The target is a ubiquitin Mut7-C domain-containing protein from Eubacteriales.

Target sequence, possibly a single domain: MKCCSVRFYAELNDFFPRERRQVAFNHFFSGQPTIKDLIESLGAPHTEVDLILINGESVEFSRRVQNGDRISVYPVFETINISSIIHVRPFGSGGP

Starting nanobody binder, numbered sequentially along the chain: DVQLVESGGGLVQPGGSLRLSCAASGRTISTYTSGWFRQAPGKAREFVVAISSSGKTLDAVSLEGRFTISRDNAKNTVYLQINSLRPEDTAVYYCASVPAHYGGLKGLYSSDAYWGQGTLVTVSS

The two are predicted to dock like this:
Amino acid sequence: MKCCSVRFYAELNDFFPRERRQVAFNHFFSGQPTIKDLIESLGAPHTEVDLILINGESVEFSRRVQNGDRISVYPVFETINISSIIHVRPFGSGGP
Amino acid sequence: DVQLVESGGGLVQPGGSLRLSCAASGRTISTYTSGWFRQAPGKAREFVVAISSSGKTLDAVSLEGRFTISRDNAKNTVYLQINSLRPEDTAVYYCASVPAHYGGLKGLYSSDAYWGQGTLVTVSS
């Protein structure tokens, strides 16, 4: 059984019950989940996440969570207007 | 490229207030994500507060509303207002900015972010 400390910031707290909002809480887990899977298992959609800090360092969604990790999760902060990025169509469906 | 110059640091008494400035040159930062970080001696740099290109703000720590970021686009300057200063706020404060299309907060942690040289705030009893 492994344990990490997790804190969600700002509007990400809208996905959690009041006792978990604005505080670090312990999360017990097994295996080697990615931080993406762990965040979603706690109730926050990964598409709402911008920055993930583990032990003070920025990590990608594929980083495996380790015992004793201290995790901070921050929401999407900038909005990309797709109609303003007309030459970039890699996410293509949905228009201008 | 963008150059950032912080100013406004100094020695203050506990309970005091201080306004830090981050003057940007080279490019207009109105379309950038900007933020303040701080680093106390012997400690890791920590994220304090950020402002988005649209003016949205986010506090990174439980600072009890004592830290307020703002931006004056006409002066190409980002500010940090620090109120109710405590000795534990003693640190070098750094301004950072990155084009908003780098994903906002994560972009401030990337090698593409621009950083100032820092300004020292000392809070002594």

Every structure and outcome below reflects a computed view of the interface rather than a laboratory measurement.

The first variant, A50->L, alters a binder CDR2 alanine that rests against target F77. If we introduce it, we see much looser predicted binding than in the starting design, which remains the current lead. No reliable bound arrangement emerges, probably because leucine is too large for the space beside the ring.

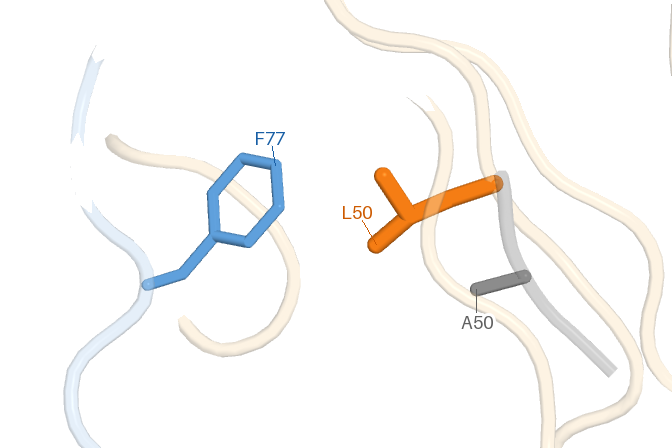
A50->L beside target F77, with the old side chain gray, the new one orange and the target blue. In every panel, a dashed line is a polar contact in that particular model; the discussion ignores those that don't recur across predictions.

L105->V changes a CDR3 leucine that contacts target L51, Y74 and F77 and makes a backbone hydrogen bond with target D50. Applied to the current lead, it is predicted to strongly disfavor binding. The binder cannot be placed with confidence. The shorter, β-branched valine may fail to reach across this hydrophobic patch.

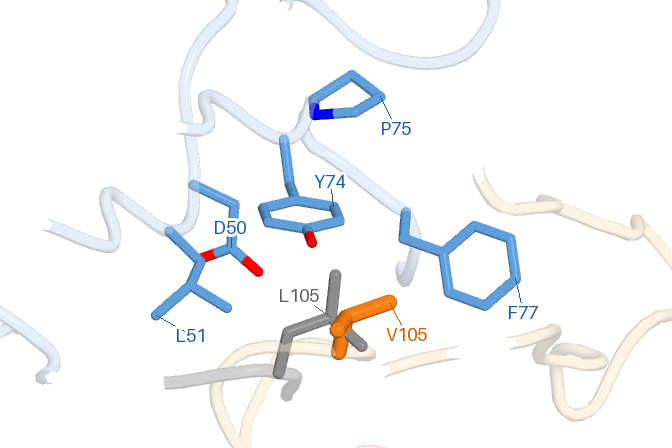
L105->V among target D50, L51, Y74, P75 and F77.

Y109->N replaces a CDR3 tyrosine lying against target L51, L53 and S58. With this mutation, the binder's modelled hold loosens. Asparagine reaches only target L51, and binder K56 loses its hydrogen bond to the target V76 backbone. A small amide likely covers the leucines less well than a ring.

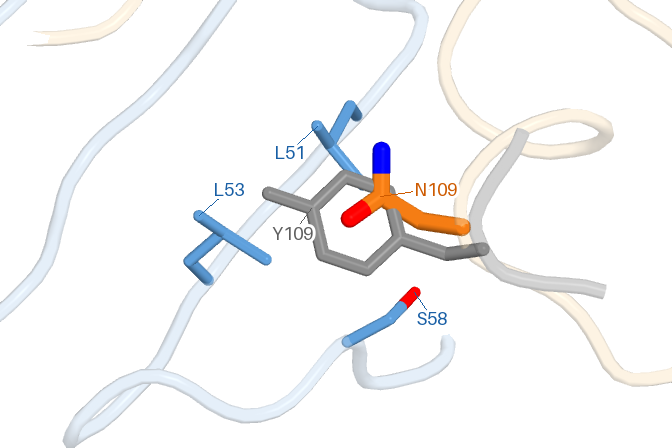
Y109->N with target L51, L53 and S58.

K56->L substitutes a CDR2 lysine that forms a salt bridge with target E11, hydrogen-bonds to the target V76 backbone and leans on target F77. Predicted affinity is diminished versus the current lead. Leucine only grazes F77, and the backbone hydrogen bond between binder K106 and target D50 disappears. Loss of the charged amine is the likely cost.

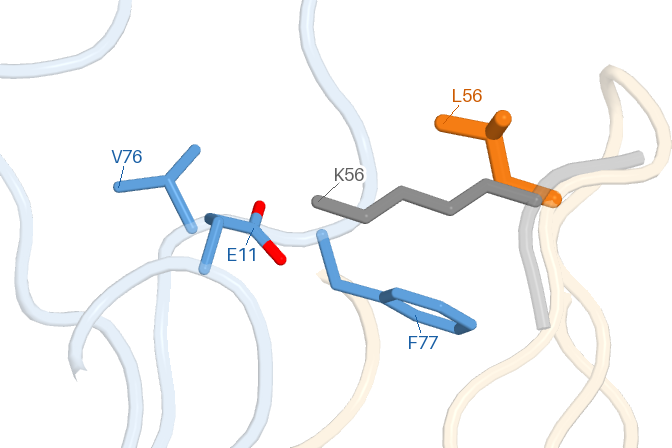
K56->L with target E11, V76 and F77.

S52->M lengthens a CDR2 residue that sits against target F77. If we introduce it, we see far looser computed binding. No dependable complex is obtained, suggesting that methionine cannot fit where serine does.

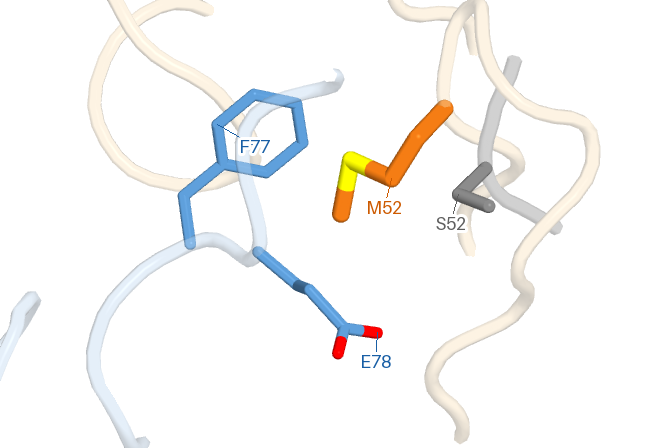
S52->M near target F77 and E78.

D59->S changes a CDR2 aspartate that only brushes target Y9. Applied to the current lead, it is roughly binding-neutral in the prediction and is not kept. Serine is just as marginal to Y9, so the charge here seems to matter little.

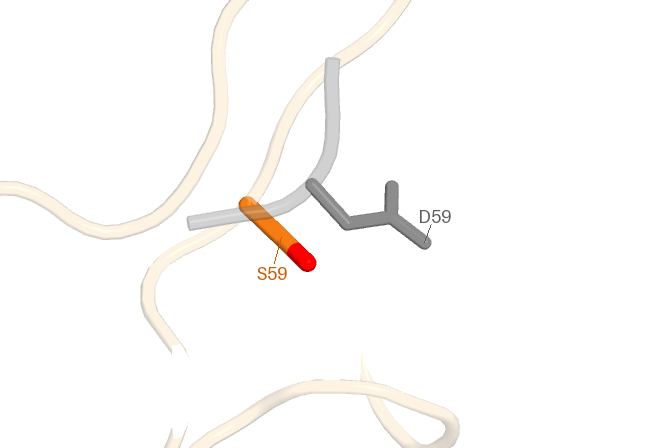
D59->S, with no target residue close enough to be drawn.

L105->E returns to the binder leucine nestled among target L51, Y74 and F77, next to target D50. With this mutation, the predicted hold loosens greatly. The binder finds no convincing placement. Glutamate would plausibly bury a charge on a nonpolar surface, close to another acid.

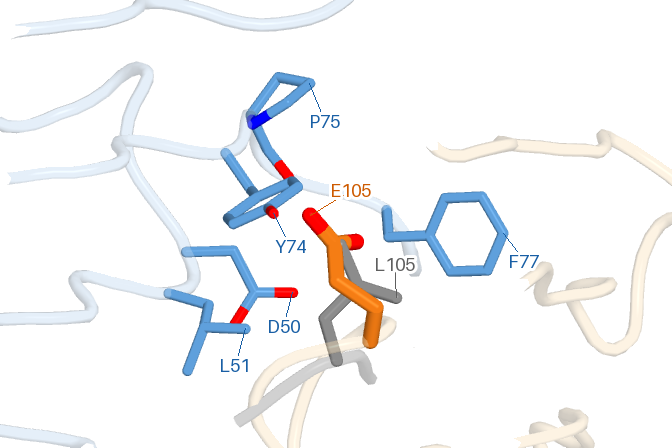
L105->E laid onto the earlier design's pose, with target D50, L51, Y74, P75 and F77.

Y109->F removes the hydroxyl from the binder ring that covers target L51, L53 and S58. Expected affinity falls below that of the current lead. Phenylalanine touches the same residues, so the contacts do not explain the decline.

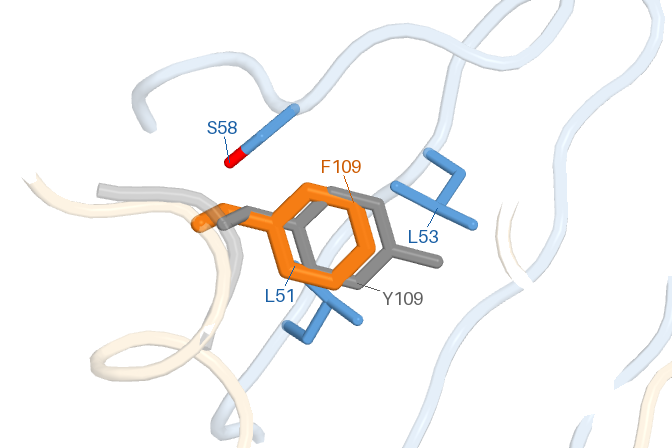
Y109->F against target L51, L53 and S58.

T33->S trims a CDR1 threonine that touches target F77 and hydrogen-bonds to target E78. If we introduce it, we see looser modelled binding. Serine keeps the hydrogen bond but loses F77, and binder Y109 loses its packing against target S58. The threonine methyl group thus appears to supply useful nonpolar contact.

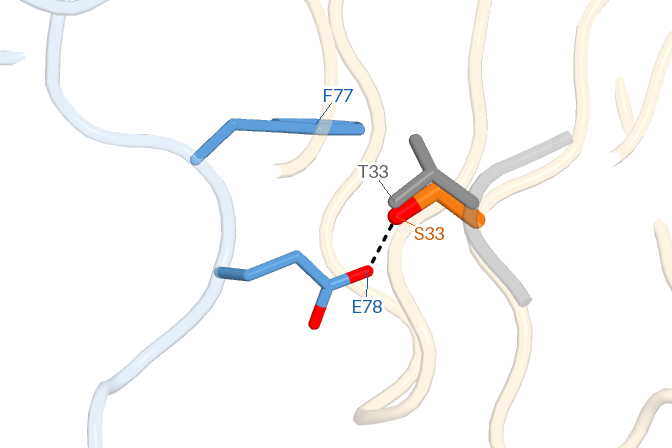
T33->S with target F77 and E78.

A50->P places proline at the binder alanine facing target F77. Applied to the current lead, it is predicted to favor binding, and this variant becomes the current lead. Proline still rests on F77. Its compact ring may fill the space without the crowding suspected for leucine, or may steady the backbone.

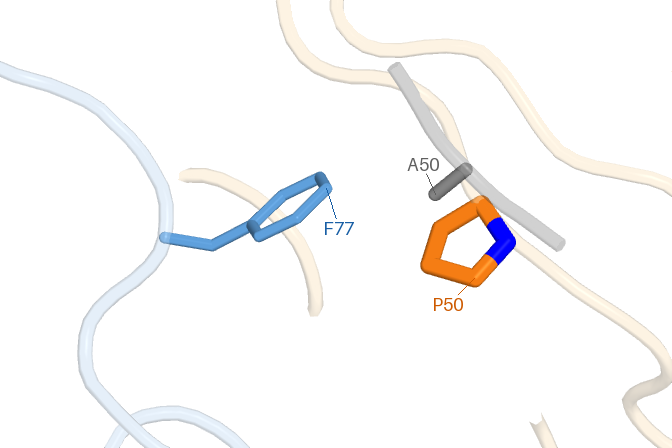
A50->P beside target F77.

I51->L, made on top of A50->P, changes a CDR2 isoleucine that only skims target F77. With it, the computed hold tightens, and the current lead now carries both mutations. The new leucine makes only glancing contact with target F77 and E78. That hardly explains the gain, which may instead reflect how CDR2 is seated.

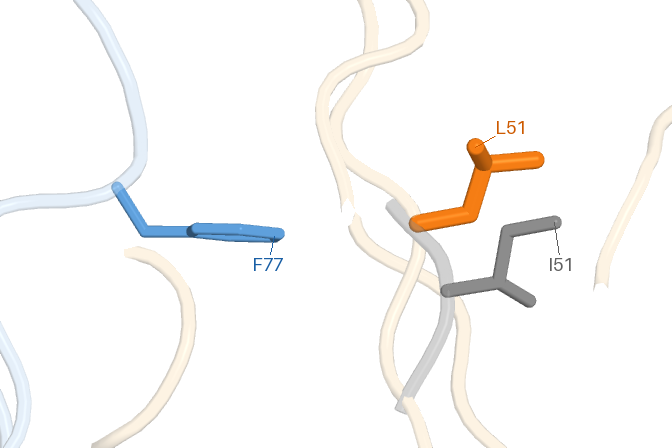
Binder mutation I51->L near target F77.

L58->Y enlarges a CDR2 leucine in contact with target A10, Y74, P75 and F77. Predicted affinity is diminished versus the current lead. Tyrosine retains these partners, but a backbone hydrogen bond that the lead makes between binder A60 and target Y9 is lost. The larger ring may nudge the adjoining backbone away.

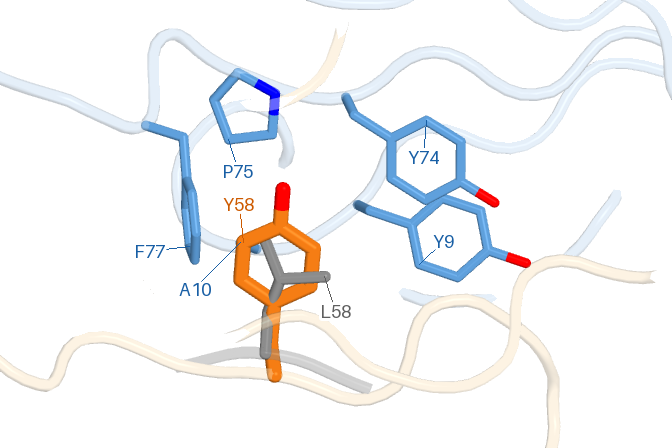
L58->Y among target Y9, A10, Y74, P75 and F77.

S52->V puts a branched side chain at the binder serine adjoining target F77. If we introduce it, we see much looser predicted binding. Valine still meets F77, but the binder shifts and its L58 gains contact with target Y9. Binder T33 loses both target F77 and its hydrogen bond to target E78, while binder S53 loses its backbone hydrogen bond to E78. Together with the methionine result, this suggests very little spare room at position 52.

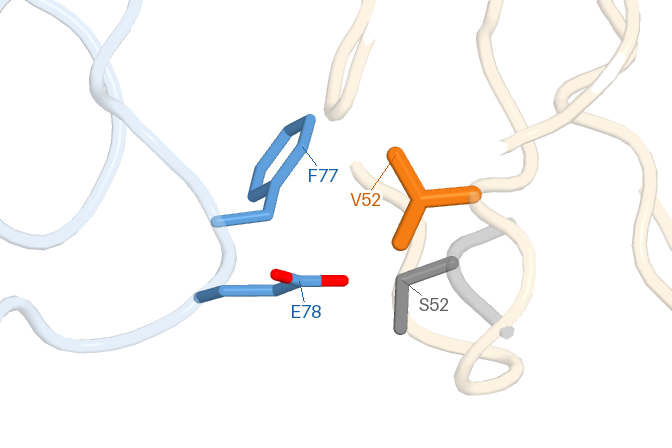
S52->V with target F77 and E78.

D112->I replaces a CDR3 aspartate that has no persistent partner on the target. Applied to the current lead, it is modelled as about binding-neutral and is not adopted. Isoleucine finds no lasting contact either, so its hydrophobic surface presumably goes unused.

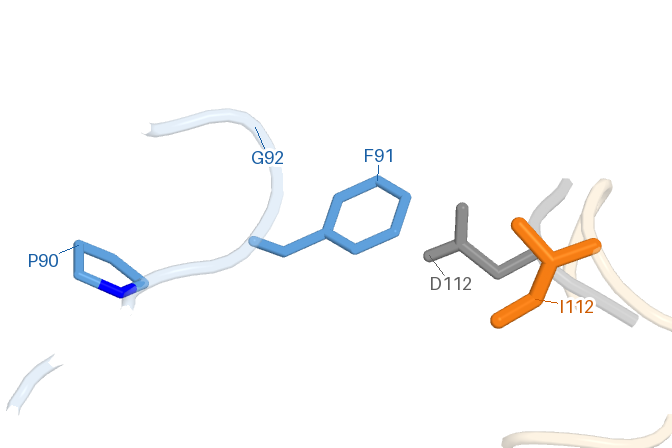
D112->I with target P90, F91 and G92.

S53->T adds a methyl group to a CDR2 serine that hydrogen-bonds to target E78 through both backbone and side chain. With it, the predicted hold is essentially unchanged, and the current lead keeps serine. Threonine preserves these bonds and also packs against E78. The hydrogen bonding seems to matter more than the added contact.

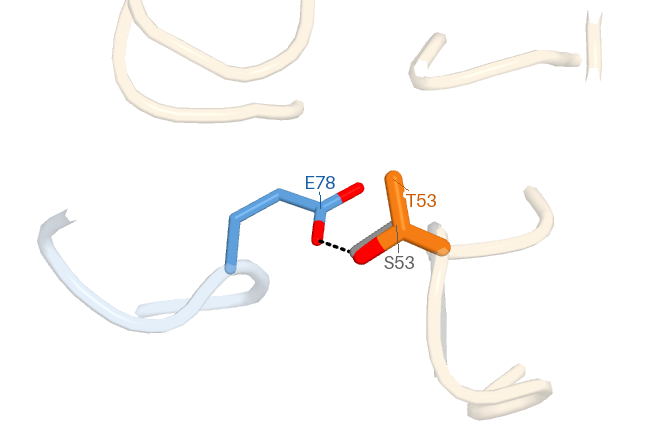
S53->T beside target E78.

D112->E extends the binder aspartate that lacks a stable target contact, keeping its charge. Computed affinity is approximately retained, and the current lead stands. Glutamate also stays unengaged, consistent with a position outside the working interface.

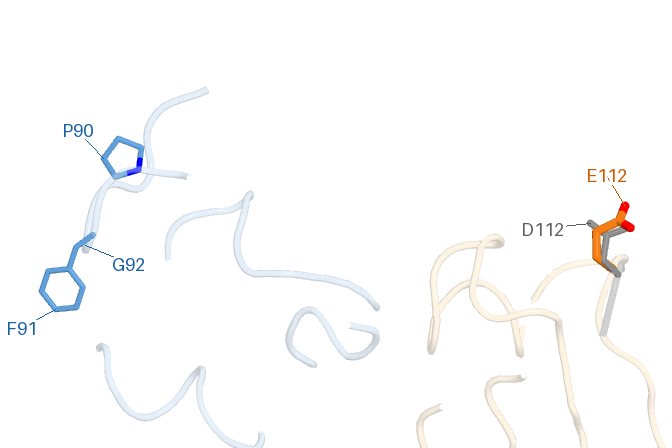
D112->E with target P90, F91 and G92.

K56->Y sets an aromatic ring in place of the binder lysine that engages target E11, V76 and F77. If we introduce it, we see far looser predicted binding. Tyrosine hydrogen-bonds to E11 and touches F77, but the salt bridge and the bond to V76 are gone. Binder F47 also parts from target L51, and binder A60 loses its backbone hydrogen bonds to target Y9 and Y74. A neutral hydrogen bond apparently cannot replace the charge pair, and the ring's bulk may disturb the wider fit.

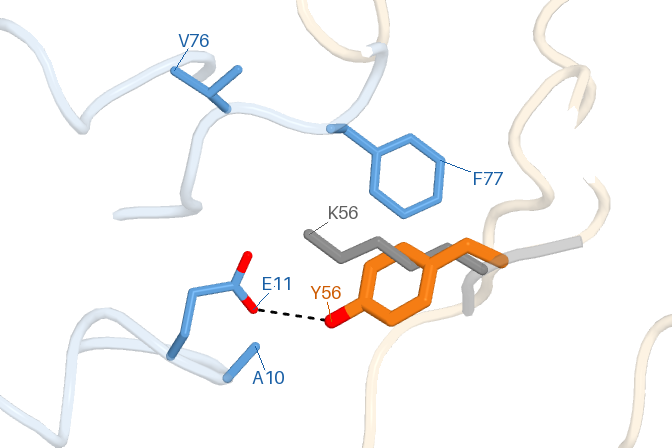
K56->Y among target A10, E11, V76 and F77.

The best design overall is A50->P + I51->L. It is predicted to bind better than the starting nanobody, with moderate confidence in the modelled interface.

Final sequence: DVQLVESGGGLVQPGGSLRLSCAASGRTISTYTSGWFRQAPGKAREFVVPLSSSGKTLDAVSLEGRFTISRDNAKNTVYLQINSLRPEDTAVYYCASVPAHYGGLKGLYSSDAYWGQGTLVTVSS

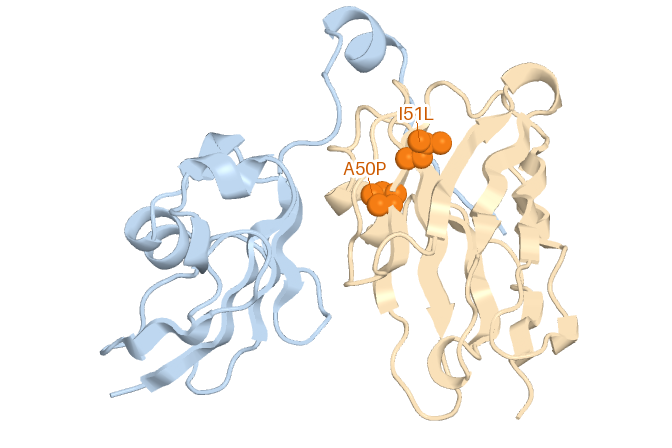
The whole final complex, with the target pale blue, the binder pale orange and the side chains from A50->P + I51->L as orange spheres.

The predictions favor a binder that surrounds target F77 with closely fitted side chains. On the binder, this means threonine at 33, compact proline at 50, small serine at 52, and leucines at 58 and 105, which also reach target Y74. Leucine is preferred to isoleucine at binder position 51, probably for an indirect reason. Tyrosine at binder position 109, lying over target L51 and L53, fares better than asparagine or phenylalanine.

Around this core, the predictions favor polar partners: binder K56 for target E11 and the V76 backbone, and hydroxyl groups at binder 33 and 53 for target E78, with serine or threonine serving at 53. Binder K106 pairs with target E60, and framework residues F47 and A60 meet target Y74, although no variant tests these positions. The mutations tried at binder 59 and 112 make little predicted difference. The changes to avoid in the binder are bulky side chains at 50, larger ones at 52 or 58, a shorter or charged residue at 105, and loss of the methyl group at 33 or the lysine at 56.